The starting design is a helical minibinder of 94 residues that sits against the strands and loops of its target, a bacterial DUF4926 domain-containing protein. All structures and binding outcomes described here are computed rather than measured.

Starting design: SAKNLTKEEIEEIKEKFLNLAEKLAQKPEFAQFKEAFEQIEGFDDELAVEVIFQLYLKNREYFEEILKELEKEGDEEVTKILKSVMELLEKYLN

Target: MDFRLLDVVRLEVNVPDEGLVKGAMGTIVHEFFVPDIAYEVEFADSQGRTTAQLTLLPSQLSLLARI

Helix 3 of the binder forms most of the interface. Its Glu50, Val51, Gln54 and Leu55 cover a hydrophobic patch around target Val8, Met25, Leu64 and Ala65, while its Lys58 forms a salt bridge with target Glu42. From helix 2, Gln39 hydrogen-bonds to the backbone of target Arg66. Several binder side chains, including Phe33 and Phe63, surround target Ile67.

Each mutant is built from the working design, the best binder so far, and replaces it only if predicted binding improves. Residues belong to the binder unless marked as the target's.

## Mutant 1

The substitutions evaluated are Leu47 to Glu, Gln54 to Met and Asn59 to Gln, and the result is predicted to bind more tightly than the starting design. All lie in helix 3. Glu47 gains a salt bridge with target Arg10. Met54 gives up a hydrogen bond to target Thr27 and lies against target Val8 and Gly26, while the longer Gln59 reaches target Leu6 as well as Ile67. Their contributions cannot be separated here, and all three are carried forward.

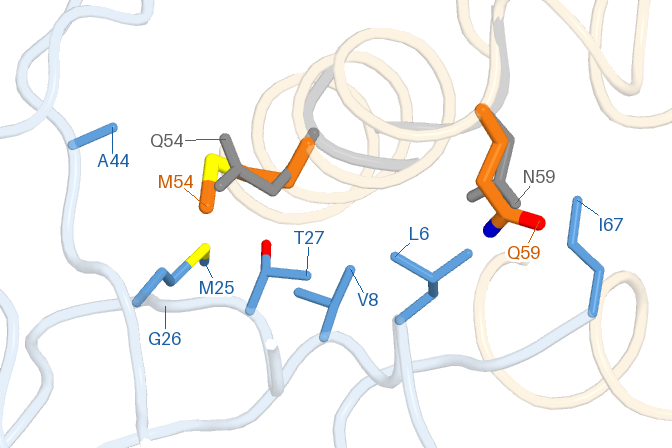
Gln54 to Met and Asn59 to Gln near target Leu6, Val8, Gly26 and Ile67, with old side chains gray, new ones orange and target residues blue. Here and below, any dashes link polar atoms that lie close in one sampled model; only those that persist from model to model count as bonds in the text.

## Mutant 2

With Ser1 to Met, Ile40 to Val and Phe43 to Met, predicted binding holds steady. Met1 adds a backbone hydrogen bond with target Ser46, and position 40 makes no lasting contact in either form. Loop residue Met43 rests on target Leu64 as Phe43 does, suggesting that this contact needs no aromatic ring.

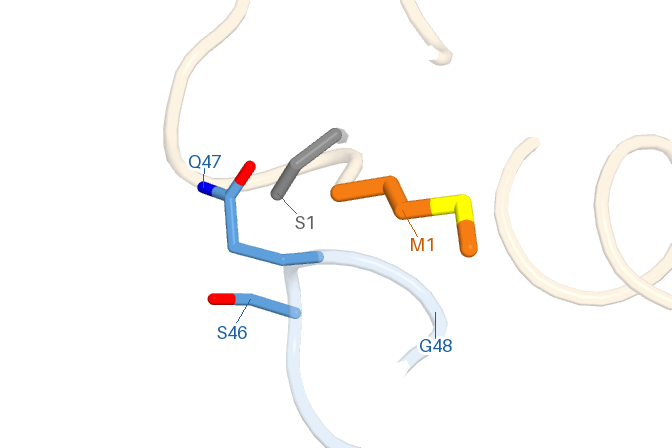
Ser1 to Met beside target Ser46, Gln47 and Gly48.

## Mutant 3

Computed against the working design, Phe43 to Ile, Met54 to Tyr and Leu55 to Gln are strongly negative for binding. No reliable complex emerges, so the new contacts are unknown. Tyrosine may be too bulky beside target Val8 and Gly26, or glutamine too polar for the hydrophobic site of Leu55.

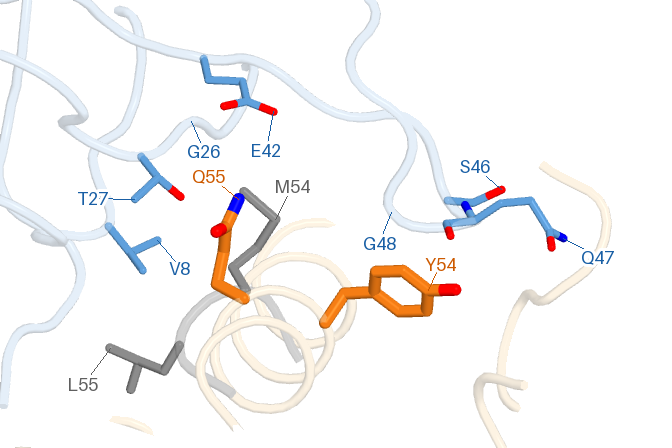
Leu55 to Gln and Met54 to Tyr, overlaid on the working design's pose near target Val8, Gly26 and Thr27.

## Mutant 4

Per the model, binding after Ser1 to Tyr, Glu50 to Trp and Val51 to Phe moves sharply downward. The mutant cannot be placed on the target with confidence. Glu50 and Val51 both lie against target Met25 in the working design, so two large aromatics there may crowd helix 3 off the surface.

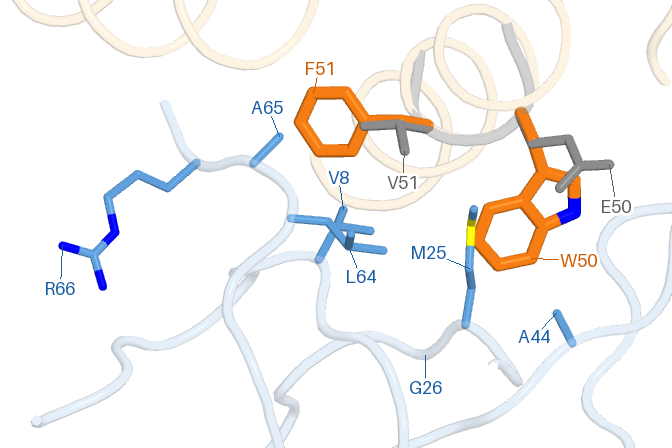
Val51 to Phe and Glu50 to Trp, overlaid on the working design's pose near target Val8, Met25 and Leu64.

## Mutant 5

Here the reversion of Glu47 to Leu is evaluated, and the mutant is predicted to bind about as tightly as the working design. The salt bridge with target Arg10 disappears, and leucine only grazes target Met25. That bridge appears dispensable, which points to Met54, Gln59 or both as the source of the first mutant's gain. Glu47 stays in the working design.

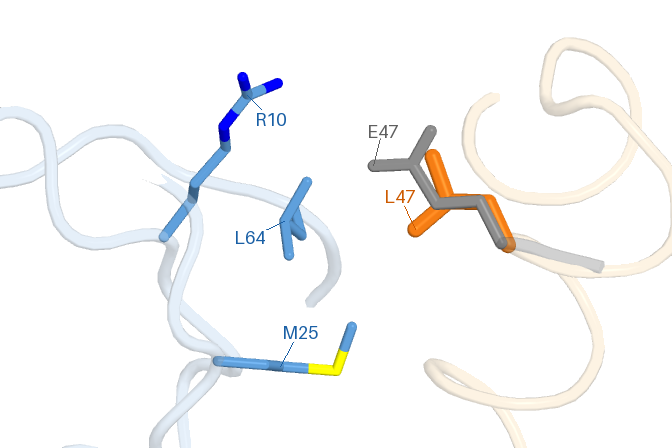
Glu47 to Leu beside target Arg10, Met25 and Leu64.

## Mutant 6

With Asn4 to Met, Leu55 to Ala and Phe63 to Met, predicted binding weakens greatly. The binding mode becomes uncertain. Asn4 has no stable target contact, so the likelier causes are shortening Leu55, which covers target Val8 and Ala65, and removing the Phe63 ring from target Ile67.

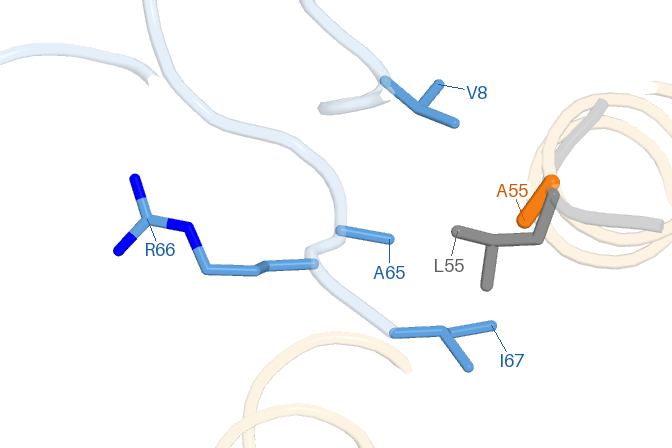
Leu55 to Ala with target Val8, Ala65, Arg66 and Ile67.

## Mutant 7

Compared with the working design, Glu35 to Arg, Gln39 to Met and Leu57 to Ser are computed to be strongly negative for binding. Arg35 loses contact with target Arg66, plausibly through charge repulsion. Met39 spreads over target Leu63, Leu64 and Ala65 but lacks glutamine's hydrogen bond to the target backbone, and the small Ser57 no longer reaches target Gly48.

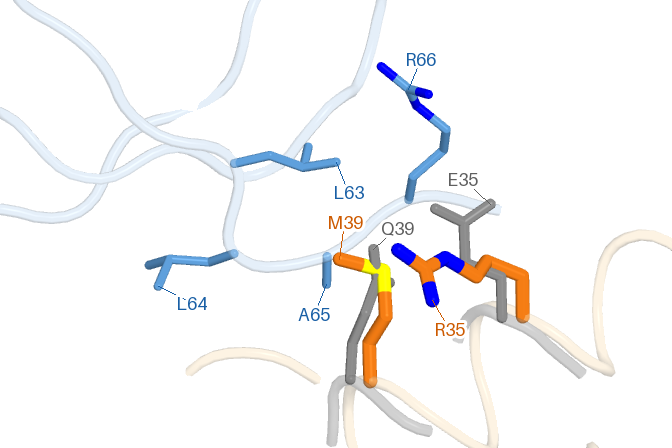
Gln39 to Met and Glu35 to Arg along target Leu63 through Arg66.

## Mutant 8

In the model, binding after Gln59 to Leu moves steeply downward. Leucine still touches target Leu6 and Ile67, so its own contacts do not explain the drop. Elsewhere, Glu35 and Leu55 leave target Arg66 and Phe63 leaves target Ile67, while Ala36 and Val51 gain contacts. The branched, nonpolar side chain may change how the binder seats.

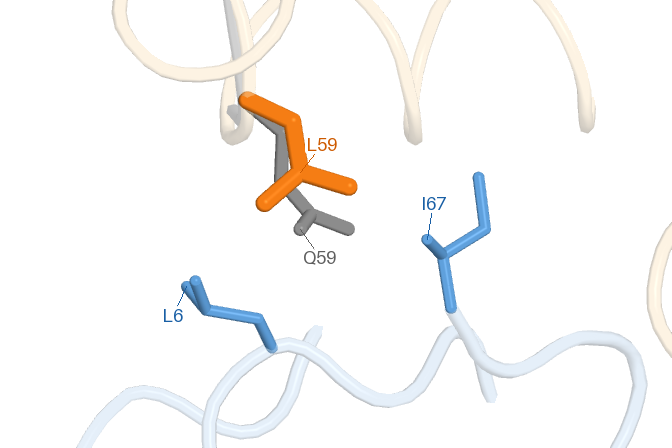
Gln59 to Leu beside target Leu6 and Ile67.

## Mutant 9

Under evaluation are Ala36 to Ser, Glu47 to Ala and Lys58 to Glu, and the resulting binder is predicted to be looser than the working design. Ser36 gains a hydrogen bond to the backbone of target Arg66, but the salt bridges from positions 47 and 58 vanish. Since Glu47 appears dispensable, the likeliest cause is Glu58, which sets a negative charge beside target Glu42.

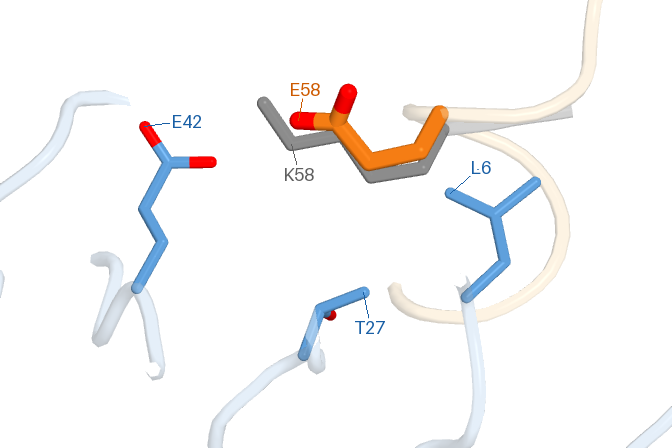
Lys58 to Glu near target Leu6, Thr27 and Glu42.

## Mutant 10

With Thr6 to Ser, Ala36 to Leu and Met54 to His, modelled binding stays about level. Position 6 remains off the interface, and Leu36 meets target Ile67. His54 keeps methionine's contacts and hydrogen-bonds to the backbone of target Met25. These gains may be offset as Glu35 and Leu55 part from target Arg66.

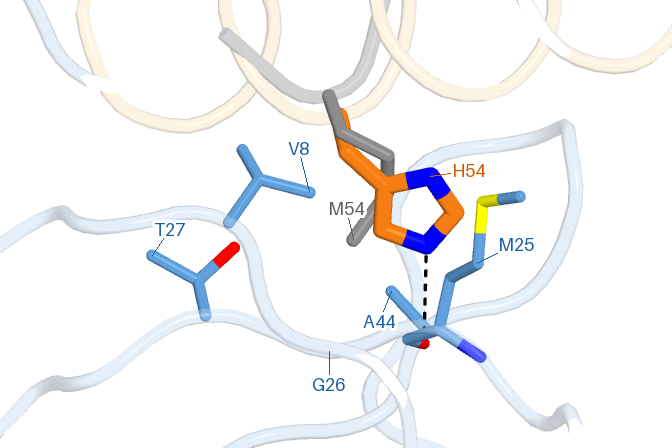
Met54 to His with target Val8, Met25 and Gly26.

## Mutant 11

Computed against the working design, Gln39 to Ile is negative for binding. Isoleucine stays on target Ala65, but its side chain cannot hydrogen-bond to the backbone of target Arg66, and Glu35 also loses touch with that residue. This single substitution suggests that an amide suits this stretch of target backbone better than a hydrocarbon.

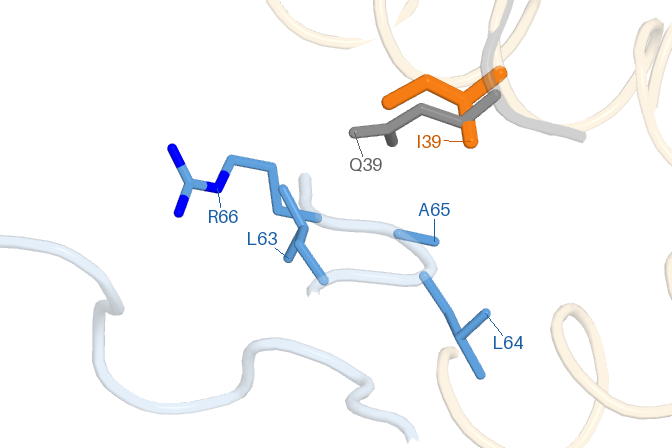
Gln39 to Ile beside target Leu64, Ala65 and Arg66.

## Mutant 12

Per the model, binding after Ala36 to Gln, Glu47 to Leu and Gln59 to Val falls sharply. There is no dependable pose to inspect. Leu47 alone is neutral, so suspicion falls on the larger residue at position 36 and on Val59, which is branched and nonpolar like the unfavorable Leu59.

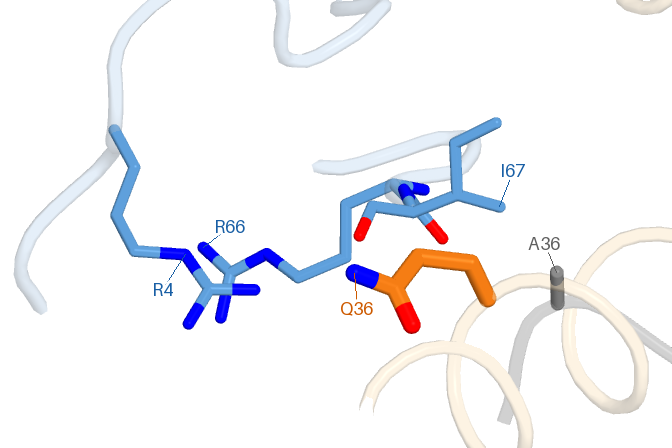
Ala36 to Gln, overlaid on the working design's pose near target Arg4, Arg66 and Ile67.

## Mutant 13

This mutant combines Asn4 to Tyr, Ala36 to Glu and Phe63 to Leu, and it is predicted to bind far more loosely than the working design. Its placement on the target is unresolved. Positions 36 and 63 both border target Ile67 in the working design, so adding a charge or removing a ring may disrupt the packing around it.

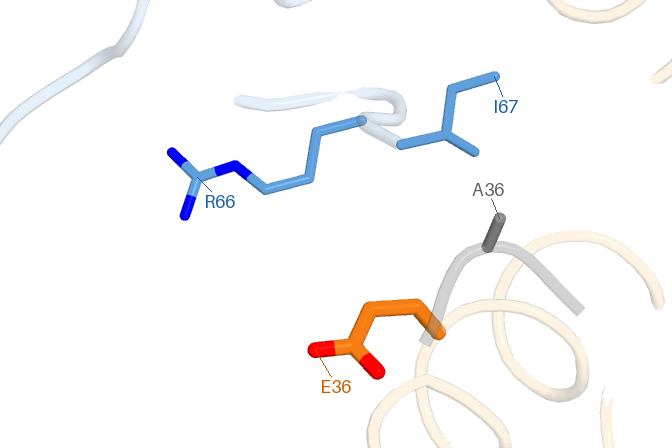
Ala36 to Glu, overlaid on the working design's pose near target Arg66 and Ile67.

## Mutant 14

With Leu57 to Arg, predicted binding improves. This helix 3 position meets target Gly48 in both forms, and Lys58 loses contact with target Thr27, so the contacts leave the gain unexplained. A long, positive side chain may suit a target that is acidic overall. Arg57 joins the working design.

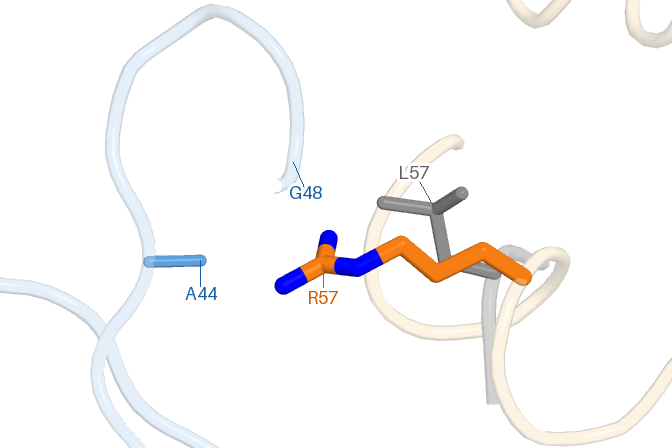
Leu57 to Arg beside target Ala44 and Gly48.

## Mutant 15

Set against the working design, Phe33 to Trp, Gln39 to Asn and Glu65 to Ser leave computed binding roughly flat. Trp33 stays on target Ile67, and position 65 is away from the interface. The shorter Asn39 only brushes the target and makes no hydrogen bond to it here. Gln32 and Glu35 also lose contacts, though closer packing of Tyr62 against target Ile67 may compensate.

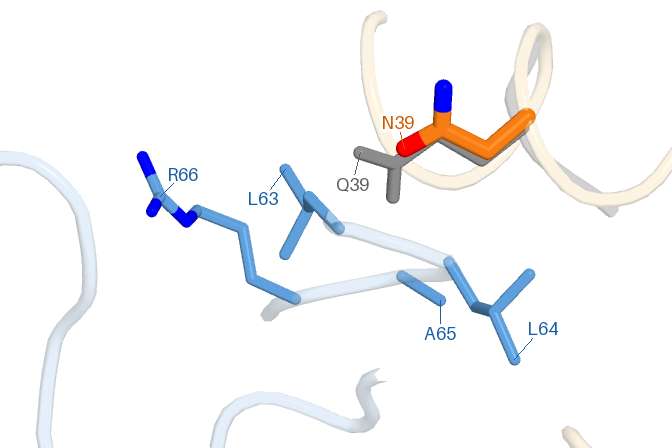
Gln39 to Asn beside target Leu64, Ala65 and Arg66.

## Mutant 16

According to the model, binding after Gln39 to Asn, Phe43 to Leu and Tyr62 to Lys moves upward. This time Asn39 keeps the hydrogen bond to the backbone of target Arg66 and touches target Leu64 and Ala65. Lys62 lies along target Ile67, which tyrosine only skims, and hydrogen-bonds to its backbone. These gains may outweigh the lighter contact at Leu43 and some lost packing by Val51 and Leu55. All three substitutions are carried forward.

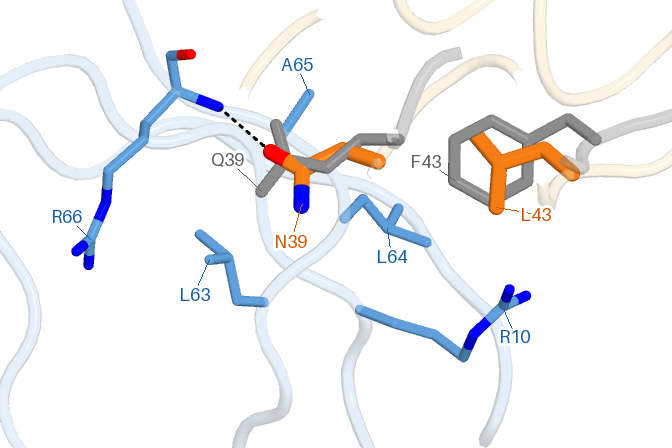
Gln39 to Asn and Phe43 to Leu with target Arg10, Leu64, Ala65 and Arg66.

## Mutant 17

The substitutions evaluated are Phe33 to Tyr, Asn39 to Phe and Leu55 to Lys, and the result is predicted to be a much looser binder. Tyr33, Gln32 and Gln59 come away from target Ile67, although Ala36 and Ile40 now touch it. Phe39 packs more broadly but forfeits the hydrogen bond. Lys55 leaves target Val8 and Ala65, probably because its charge suits that hydrophobic patch poorly.

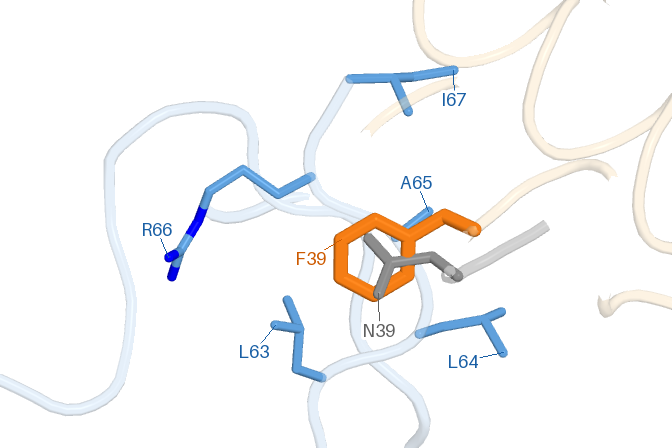
Asn39 to Phe along target Leu63 through Ile67.

## Mutant 18

With Arg57 reverted to Leu, predicted binding weakens. Leucine scarcely reaches target Gly48, while Leu55 loses its packing against target Ala65, as does Lys62 against target Ile67. Arginine is thus favored over leucine in two backgrounds, perhaps because it helps to seat helix 3.

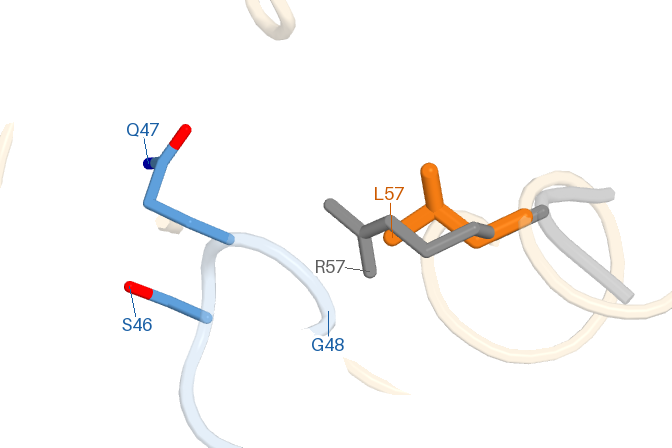
Arg57 to Leu beside target Ser46, Gln47 and Gly48.

## The final design and what the target favors

The best design is mutant 16, which has a confidently modelled interface and is predicted to bind far better than the start. It carries Gln39 to Asn, Phe43 to Leu, Leu47 to Glu, Gln54 to Met, Leu57 to Arg, Asn59 to Gln and Tyr62 to Lys.

Final design: SAKNLTKEEIEEIKEKFLNLAEKLAQKPEFAQFKEAFENIEGLDDEEAVEVIFMLYRKQREKFEEILKELEKEGDEEVTKILKSVMELLEKYLN

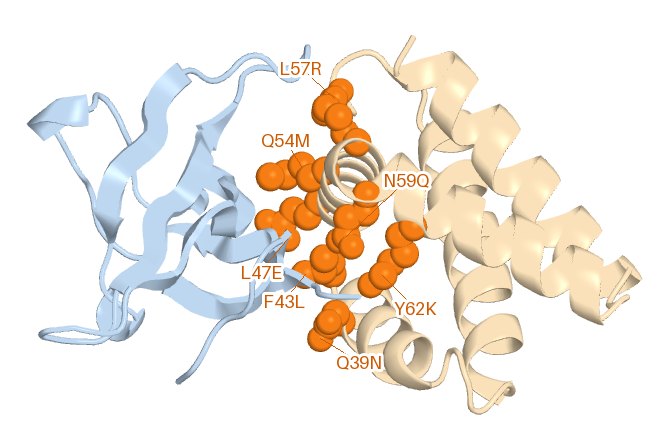
The final complex, with the target pale blue, the binder pale orange and side chains that differ from the start as orange spheres.

The predictions favor a closely fitted hydrophobic center, with Val51, Met54 and Leu55 over target Val8 and its neighbors, and aromatic rings at positions 33 and 63 against target Ile67. Histidine also appears tolerated at 54. Around that center they favor polar side chains: an amide at 39 facing the backbone of target Arg66, Arg57 at target Gly48, Lys58 opposite target Glu42, Gln59 at target Leu6 and Ile67, and possibly Lys62 at the backbone of target Ile67. Positions 43 and 47 appear more permissive.

Single substitutions argue against isoleucine at 39 and leucine at 57 or 59. Combined substitutions, whose effects are harder to assign, warn against small or polar residues at 55, a negative charge at 58, bulky aromatics at 50, 51 or 54, and loss of the ring at 63.